Antibody Fv substitutions against a bacterial ferredoxin

Target ferredoxin: MANKAEKWADNAPGKFYIDMNCDNCGLCITEAPDNIREGEDHSYIFKQPANDAELQAMRNAMDSCPTESIGDDGE

Starting Fv: VH: EVQLVQSGGGLVKPGGSLRLSCAASGITLSRNSMSWVRQAPGKGLEWVSVIKYTGSTYYADSVKGRFTISRDNSKNTLYLQMNSLRAEDTAVYYCARLGPGSRRKESNGYWGQGTLVTVSS VL: DIQMTQSPSSLSASVGDRVTITCRASQSVLYFLNWYQQKPGKAPKLLIYAADNLQSGVPSRFSGSGSETEFTLTISSLHPDDFATYYCQQGLPKYPITFGQGTKVEIK

Structure prediction before any mutation:
Amino acid sequence: MANKAEKWADNAPGKFYIDMNCDNCGLCITEAPDNIREGEDHSYIFKQPANDAELQAMRNAMDSCPTESIGDDGE
Amino acid sequence: EVQLVQSGGGLVKPGGSLRLSCAASGITLSRNSMSWVRQAPGKGLEWVSVIKYTGSTYYADSVKGRFTISRDNSKNTLYLQMNSLRAEDTAVYYCARLGPGSRRKESNGYWGQGTLVTVSS
Amino acid sequence: DIQMTQSPSSLSASVGDRVTITCRASQSVLYFLNWYQQKPGKAPKLLIYAADNLQSGVPSRFSGSGSETEFTLTISSLHPDDFATYYCQQGLPKYPITFGQGTKVEIK
């Protein structure tokens, strides 16, 4: 499970975040391309989900993350 | 130190039920995806089920509708309820954390000691 | 489903030999591939995670390589303690999770 104490600072503020376990593998970007972007050495959330489709994509990204680096307890 | 201590196996007739238990220490089950993996005598490893840290559950086709994975967070214990047991379910059952480790942080590879389930007339 | 195929199914080797075991996935698993060692009557033990990362406490004679669909476990110089069965496992959260059928390494 992701740890909000270890979340990357470049995540947009909000419920969802990516923590320091992220391997930058790109699978989450494939699932939630409207919310997650590739950074230098990790992925980050550039926009919190704005509708039900983006929320579902973010839930799918959480479920598909091989390093379990996406959390939803960010606020 | 992570420990996974299993119990609940035994001999049961076809059509019967058993519940397997896996008590964890050194790891919080509500924060980790946990699997059951079985091994029939002289055979390889077969994944059975997972309960993900998100609460989602998944099952192998061979056990869907018959087996239920669950956890009790207050007891930090993983369960596998096995109903409608068949001879082909005879195996050693392991609870395990299977997820790949991050290349930045090692965090996987924990297995219980195994519990034998024998389904025989 | 992702099928994992190991080769060989078994091999005989002498202490000191270099041993190579391969694992092929039916579709890409990126670098998310684990290797386990199992001795009779015991639970599997993780050796390698994420294709080429050595688990803490595992001797450096074990190494992993590969990506996507083709992976290799190498034992650079076989020790008596290394006679066991080895399994690869796809580490993606794609269900069902699958293992290779195993490779038994036996003393010659």
């Amino acid at each position: 499970m992701a740890n909000k104490a270890e979340k990357w600072a470049d995540n947009a503020p909000g419920k969802f975040y990516i923590d320091m376990n992220c391997d930058n593998c790109g699978l989450c970007i494939t699932e939630a391309p409207d919310n997650i972007r590739e950074g230098e050495d990790h992925s980050y959330i550039f926009k919190q989900p704005a509708n039900d489709a983006e929320l579902q994509a973010m839930r799918n990204a959480m479920d598909s993350c091989p390093t379990e680096s996406i959390g939803d307890d960010g606020e | 130190e992570v420990q996974l201590v299993q119990s609940g196996g035994g001999l049961v007739k076809p059509g019967g039920s058993l519940r397997l238990s896996c008590a964890a220490s050194g790891i919080t089950l509500s924060r980790n995806s946990m699997s059951w993996v079985r091994q029939a005598p002289g055979k390889g490893l077969e994944w059975v089920s997972v309960i993900k840290y998100t609460g989602s559950t998944y099952y192998a086709d061979s056990v869907k509708g018959r087996f239920t994975i669950s956890r009790d967070n207050s007891k930090n214990t993983l369960y596998l309820q096995m109903n409608s047991l068949r001879a082909e379910d005879t195996a050693v059952y392991y609870c395990a954390r299977l997820g790949p480790g991050s290349r930045r942080k090692e965090s996987n590879g924990y297995w219980g000691q195994g519990t034998l389930v024998t389904v025989s007339s | 489903d992702i099928q994992m195929t190991q080769s060989p199914s078994s091999l005989s080797a002498s202490v000191g030999d270099r041993v190579t075991i391969t694992c092929r996935a039916s579709q890409s698993v990126l670098y998310f591939l684990n290797w386990y060692q199992q001795k009779p009557g015991k639970a599997p033990k993780l050796l390698i995670y994420a294709a080429d990362n050595l688990q803490s406490g595992v001797p450096s004679r074990f190494s992993g390589s590969g990506s996507e669909t083709e992976f290799t476990l190498t034992i650079s110089s076989l020790h008596p303690d290394d006679f066991a069965t080895y399994y690869c496992q796809q580490g993606l959260p794609k269900y069902p999770i699958t293992f290779g059928q195993g490779t038994k390494v036996e003393i010659k």

The site was an acidic surface of loops and helix, including Asp23, Asp63 and Glu68, with nonpolar patches at Met1, Leu27 and Pro66. Binder residues are marked HC (heavy chain) or LC (light chain) and numbered sequentially along each chain; unmarked residues belong to the target. All structures and outcomes were computed, and none was confirmed by experiment. Each trial was compared with the working design, the best so far, which changed only where stated.

Trial 1. HC p.Ser33His/LC p.Phe32Ile ranked far worse. HC Ser33 in CDR-H1 had hydrogen-bonded to Glu68, and LC Phe32 in CDR-L1 had packed against Cys25 and Pro66. The variant could not be placed reliably on the target. Crowding near Glu68 or loss of the aromatic face could have been responsible.

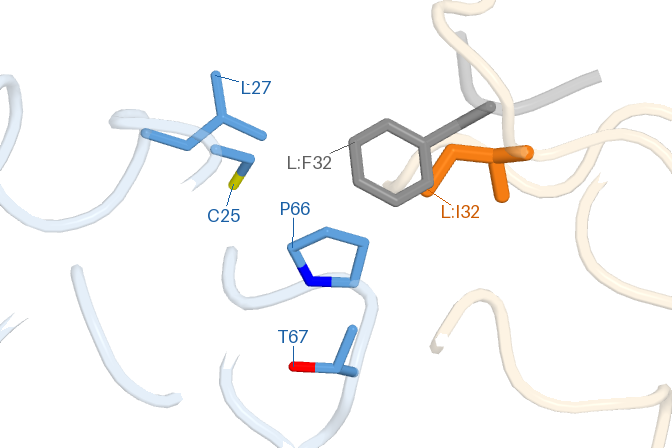
LC p.Phe32Ile near Cys25 and Pro66, with the old side chain gray, the new one orange and target residues blue. In every panel, a dashed line is a polar contact in that particular model; the text goes by what most predictions agree on, which may be fewer bonds.

Trial 2. HC p.Leu98Val/p.Pro100Phe/p.Ser107Glu/LC p.Leu30Ile left the ranking essentially unchanged. In CDR-H3, HC Phe100 packed on Pro66, which the proline had only grazed, while HC Val98 and HC Glu107 made little or no contact. LC Ile30 loosened the packing on Leu27, and HC Ser102 and HC Arg103 lost hydrogen bonds to Asp23. Gains and losses may have cancelled.

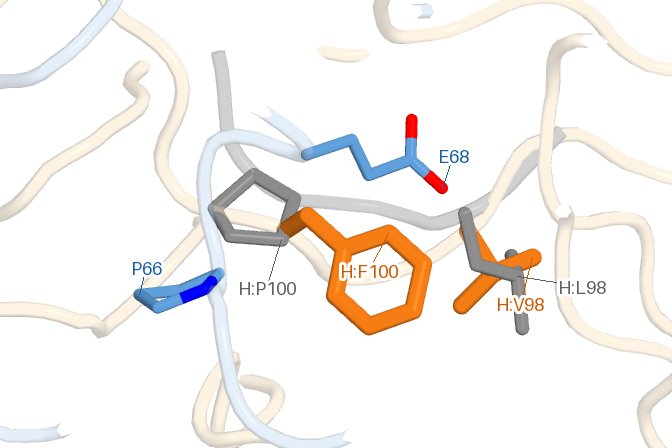
HC p.Leu98Val/p.Pro100Phe with Pro66 and Glu68.

Trial 3. HC p.Arg104His was computed to be neutral. The CDR-H3 arginine had hydrogen-bonded to the backbones of Cys22 and Asp41. The shorter histidine kept only the Cys22 bond but packed against Asn21 and Asp23.

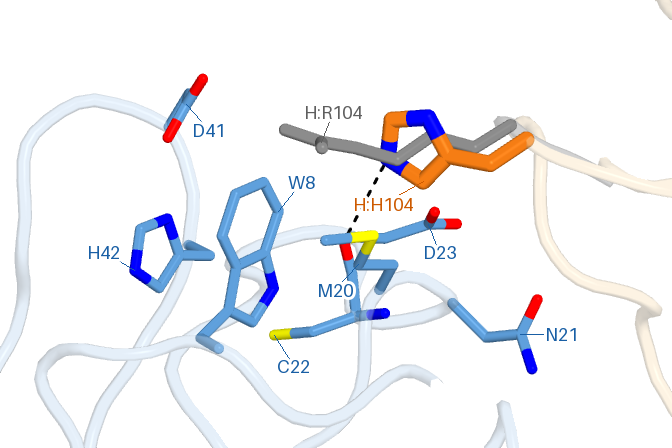
HC p.Arg104His near Asn21, Cys22, Asp23 and Asp41.

Trial 4. HC p.Arg104Tyr ranked about the same. Tyrosine gave up both backbone bonds and simply rested on Asp23, suggesting that neither those bonds nor the positive charge was essential.

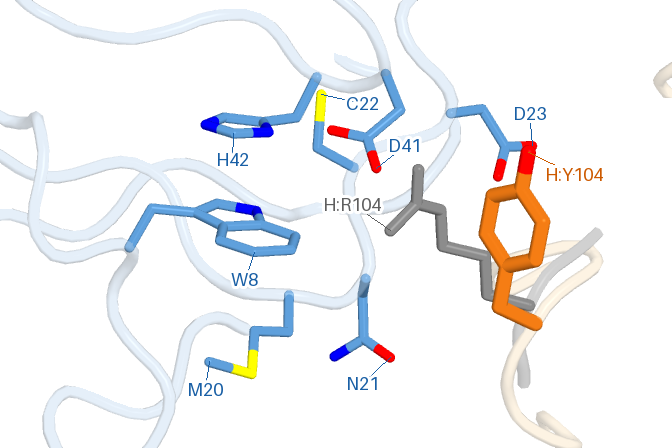
HC p.Arg104Tyr near Cys22, Asp23 and Asp41.

Trial 5. HC p.Arg103His/LC p.Leu92Val made no clear difference to predicted binding. HC His103 preserved the arginine's backbone bond and packing with Asp23 and added another hydrogen bond to it, while HC Tyr53 lost its bond to the Met62 backbone. LC position 92, in CDR-L3, stayed at the margin of the interface.

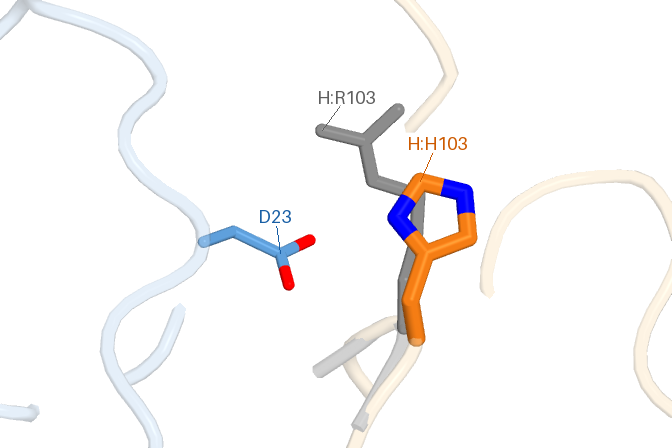
HC p.Arg103His beside Asp23.

Trial 6. HC p.Ser56Thr/p.Pro100Tyr ranked level with the working design. HC Thr56 in CDR-H2 lost the serine's hydrogen bond to Asp63, and HC Tyr100 only brushed Pro66, Thr67 and Glu68. With several CDR-H2 residues bonding to Asp63, one bond was probably expendable.

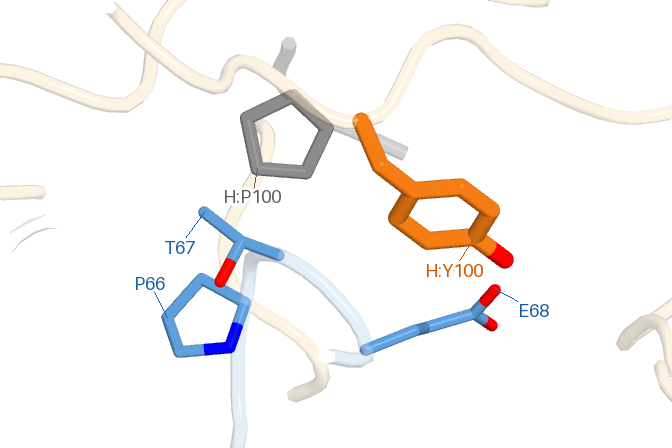
HC p.Pro100Tyr near Pro66, Thr67 and Glu68.

Trial 7. HC p.Arg104Lys/LC p.Gly91Ser was predicted to bind better and became the working design. HC Lys104 retained the backbone bonds to Cys22 and Asp41 and added packing on Cys22. LC Ser91, like the glycine, scarcely reached Pro66. The slimmer lysine may have fitted more closely, but the serine could also have acted by restraining CDR-L3.

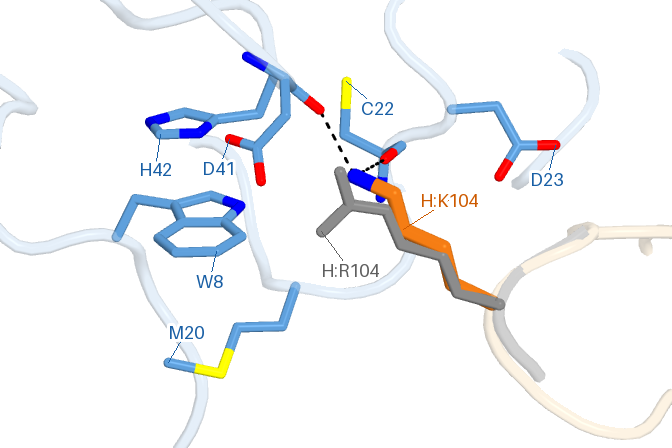
HC p.Arg104Lys near Cys22 and Asp41.

Trial 8. With HC p.Ser33Phe/p.Ser102Asp, the design ranked far worse. HC Ser33 had bonded to Glu68, and HC Ser102 to Asp23 and the Asn21 backbone. No dependable complex emerged. A bulky ring at HC position 33 and a carboxylate facing Asp23 were both plausible causes.

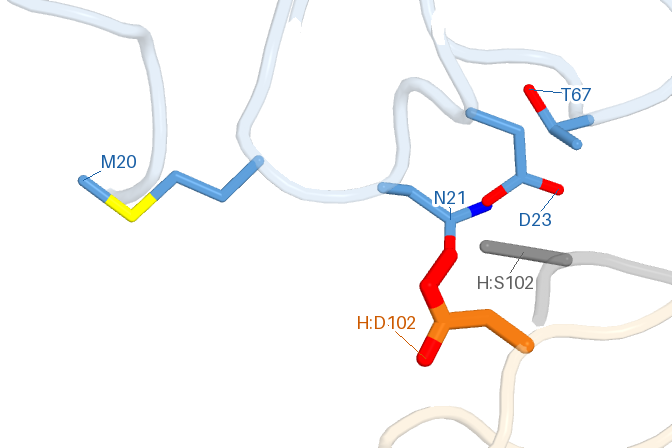
HC p.Ser102Asp near Asn21, Asp23 and Thr67.

Trial 9. HC p.Tyr53Arg was predicted to destabilize the complex. The CDR-H2 arginine kept the tyrosine's bond to the Ile70 backbone but not its packing on Glu68, and HC Tyr58 lost its bond to Asp63. In this setting, the new charge found no salt bridge that might have offset those losses.

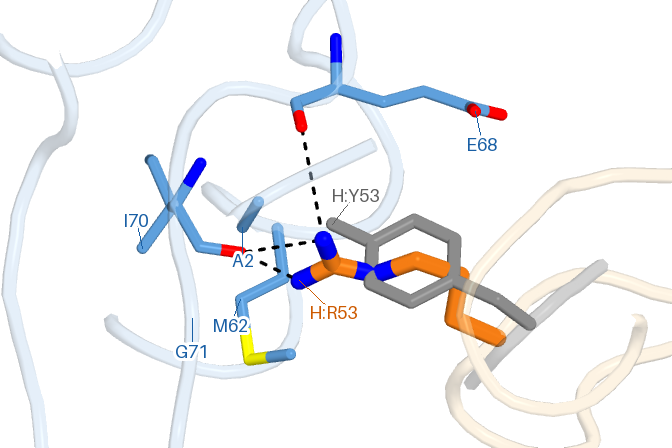
HC p.Tyr53Arg near Glu68 and Ile70.

Trial 10. HC p.Ser102Asn/LC p.Tyr31Phe was computed to be unfavorable. HC Asn102 lost the serine's bonds to Asn21 and Asp23, and LC Phe31, lacking the hydroxyl, no longer bonded to Asp23. HC Arg103 also lost its salt bridge and backbone bond there. Stripping so many partners from one carboxylate probably accounted for the decline.

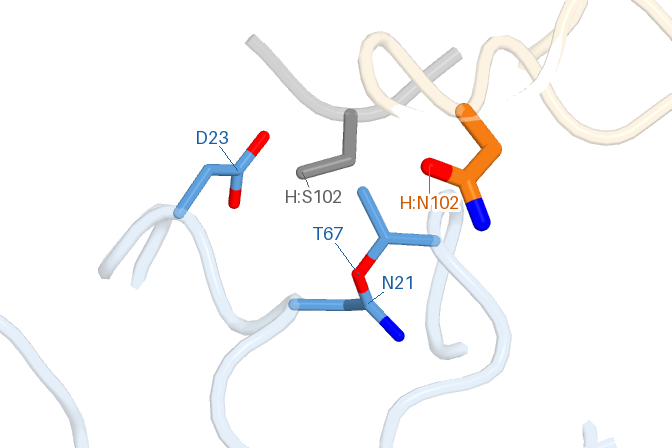
HC p.Ser102Asn near Asn21, Asp23 and Thr67.

Trial 11. HC p.Tyr53Arg/LC p.Pro93Gly ranked worse. HC Arg53 traded the tyrosine's Glu68 and Ile70 contacts for a salt bridge to Asp72. LC Gly93 gave up the proline's packing on Ser64 and Pro66 and may have loosened CDR-L3. Since the arginine alone had also ranked worse, the glycine's share was unclear.

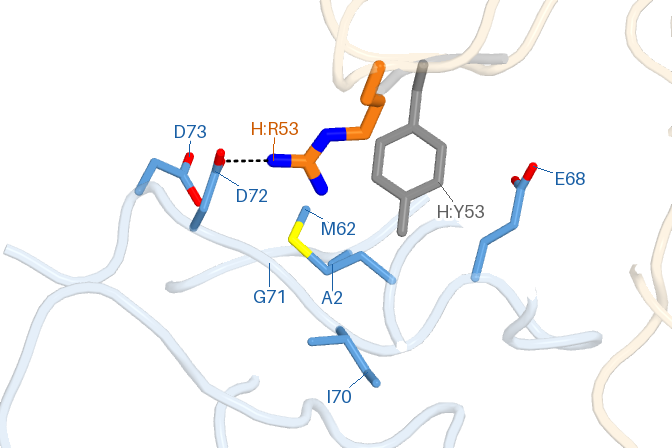
HC p.Tyr53Arg near Glu68, Ile70 and Asp72.

Trial 12. HC p.Tyr53Ser/p.Ser56Val had no appreciable computed effect. HC Ser53 touched Met1 instead of Glu68 and Ile70, and both HC Val56 and HC Thr54 lacked the former bonds to Asp63. HC Lys52 formed a salt bridge with Asp63, and HC Arg31 bonded to the Ala2 backbone, perhaps compensating. The tyrosine ring was apparently not indispensable.

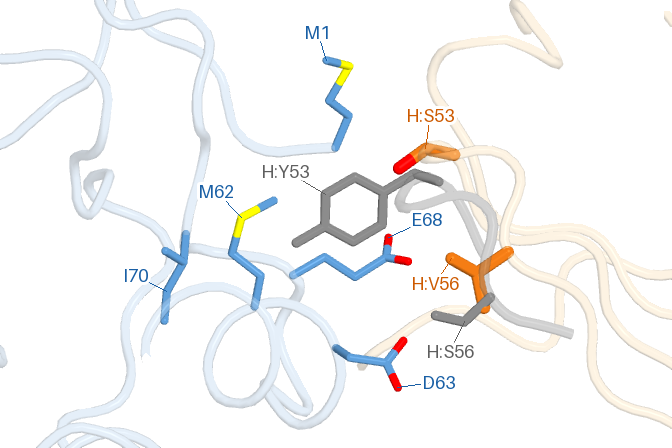
HC p.Tyr53Ser/p.Ser56Val near Met1, Asp63, Glu68 and Ile70.

Trial 13. HC p.Tyr53Arg/p.Pro100Val/p.Lys105Arg/LC p.Tyr31His ranked about the same. HC Arg53, HC Val100 and LC His31 reproduced their predecessors' contacts. HC Arg105 exchanged the lysine's salt bridge to Glu6 for one to Asp19 and bonded to the Met1 and Thr67 backbones. Against these additions, HC Tyr58 lost its bond to Asp63 and HC Ser102 its bond to Asp23.

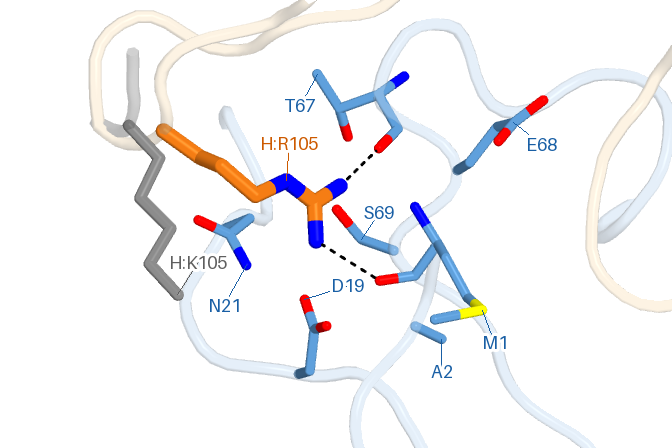
HC p.Lys105Arg near Met1, Asp19, Asn21 and Thr67.

Trial 14. HC p.Pro100Val was predicted to stabilize the complex and was carried forward. Valine packed on Thr67 and Glu68 just as proline had, so its own contacts did not explain the gain. HC Lys52 acquired a salt bridge to Glu68, while contacts with Asp23, Asp63 and Ser64 were lost. Removing the proline's constraint may have let CDR-H3 settle differently.

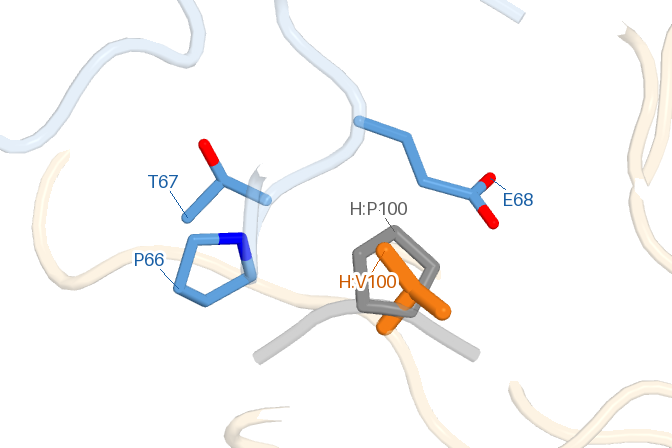
HC p.Pro100Val near Pro66, Thr67 and Glu68.

Trial 15. HC p.Ser33Tyr/p.Lys105Tyr was computed to be strongly unfavorable. It removed the serine that bonded to Glu68 and the lysine that paired with Glu6, and left the binding geometry unresolved. All three larger replacements at HC position 33 had now accompanied this result, suggesting limited room, although none was tested alone.

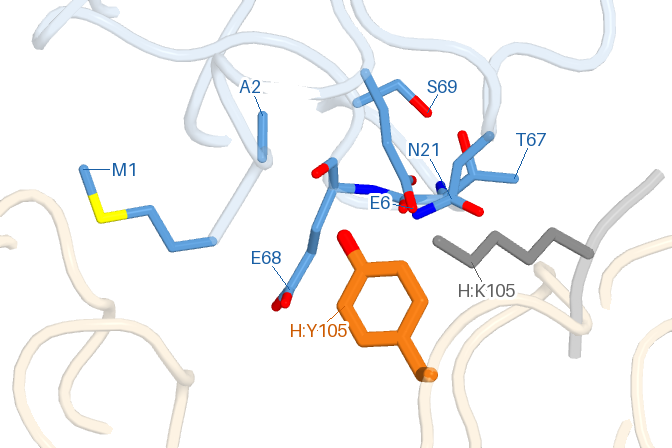
HC p.Lys105Tyr, laid onto the earlier design's pose, near Glu6 and Asn21.

Trial 16. HC p.Arg31Pro/p.Tyr53Arg/p.Lys105Arg/LC p.Tyr31His ranked better, and all four substitutions entered the working design. HC Pro31 still packed on Met1 but lost the backbone bond to it. HC Arg53 left Glu68 and Ile70 to pack on Met62 and form salt bridges with Asp72 and Asp73, while HC Arg97 paired with Glu68. HC Arg105 kept the Glu6 bridge, and LC His31 the Asp23 bond. This sequence differed from that of trial 13 only by HC Pro31, so the proline appeared decisive in this background, perhaps by shaping CDR-H1 so that HC Arg53 could reach both aspartates.

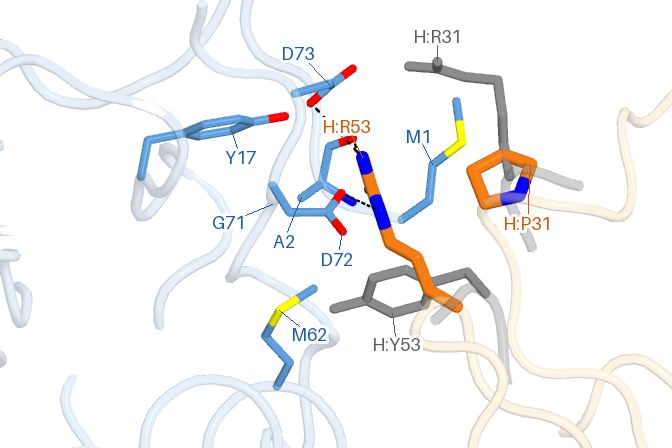
HC p.Arg31Pro/p.Tyr53Arg near Met1, Met62, Asp72 and Asp73.

Trial 17. HC p.Val100Thr/p.Ser102Thr/LC p.Phe32Pro/p.Ser91Leu was predicted to bind far worse. Both threonines kept the earlier packing and added hydrogen bonds to Asn21, and LC Leu91 remained peripheral. LC Pro32 touched only Thr67, whereas the phenylalanine had covered Asp23, Cys25 and Pro66. LC His31 moved onto part of that patch. Loss of the aromatic ring was a likely cause, though not an isolated one.

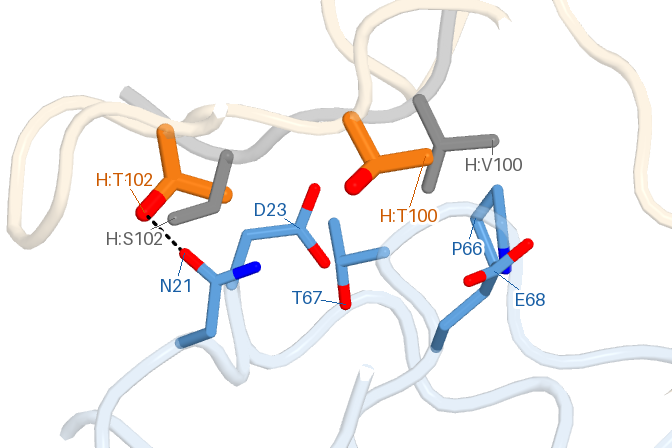
HC p.Val100Thr/p.Ser102Thr near Asn21, Thr67 and Glu68.

The best design came from trial 16 and carried HC p.Arg31Pro/p.Tyr53Arg/p.Pro100Val/p.Arg104Lys/p.Lys105Arg/LC p.Tyr31His/p.Gly91Ser. It ranked far better than the start, with moderate confidence in its modelled interface.

Final Fv: VH: EVQLVQSGGGLVKPGGSLRLSCAASGITLSPNSMSWVRQAPGKGLEWVSVIKRTGSTYYADSVKGRFTISRDNSKNTLYLQMNSLRAEDTAVYYCARLGVGSRKRESNGYWGQGTLVTVSS VL: DIQMTQSPSSLSASVGDRVTITCRASQSVLHFLNWYQQKPGKAPKLLIYAADNLQSGVPSRFSGSGSETEFTLTISSLHPDDFATYYCQQSLPKYPITFGQGTKVEIK

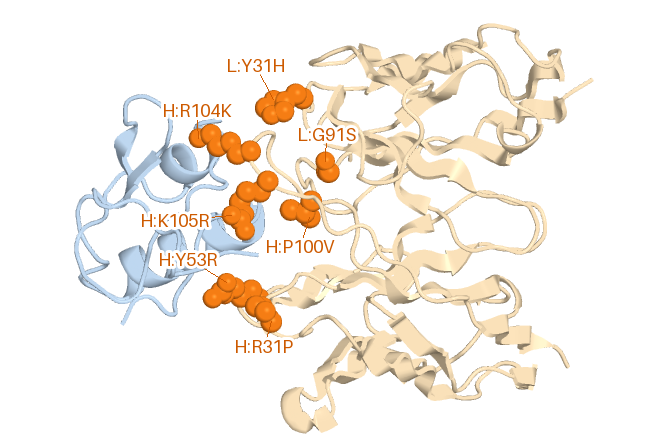
The final complex, with the target pale blue, the binder pale orange and side chains that differ from the start as orange spheres.

The predictions favored meeting this target's carboxylates with hydrogen-bond donors and well-placed positive charges. Small HC Ser33 and basic HC Arg97 served Glu68, while HC Lys52, Thr54, Ser56 and Tyr58 surrounded Asp63, with some redundancy. Asp23 was suited by a donor such as tyrosine or histidine at LC position 31, and Glu6 by a basic residue at HC position 105. HC Arg53 toward Asp72 and Asp73 featured in a gain only alongside HC Pro31.

For packing, the predictions favored HC Val100 on Thr67 and Glu68, aromatic LC Phe32 over Cys25 and Pro66, and compact HC Ser102 against Asn21. HC positions 103 and 104 tolerated change. The substitutions to avoid, inferred mostly from combined changes, were bulky residues at HC position 33, replacements of HC Ser102 or LC Phe32, HC Arg53 on its own, and any set that removed several donors from Asp23 and its neighbor Asn21 at once.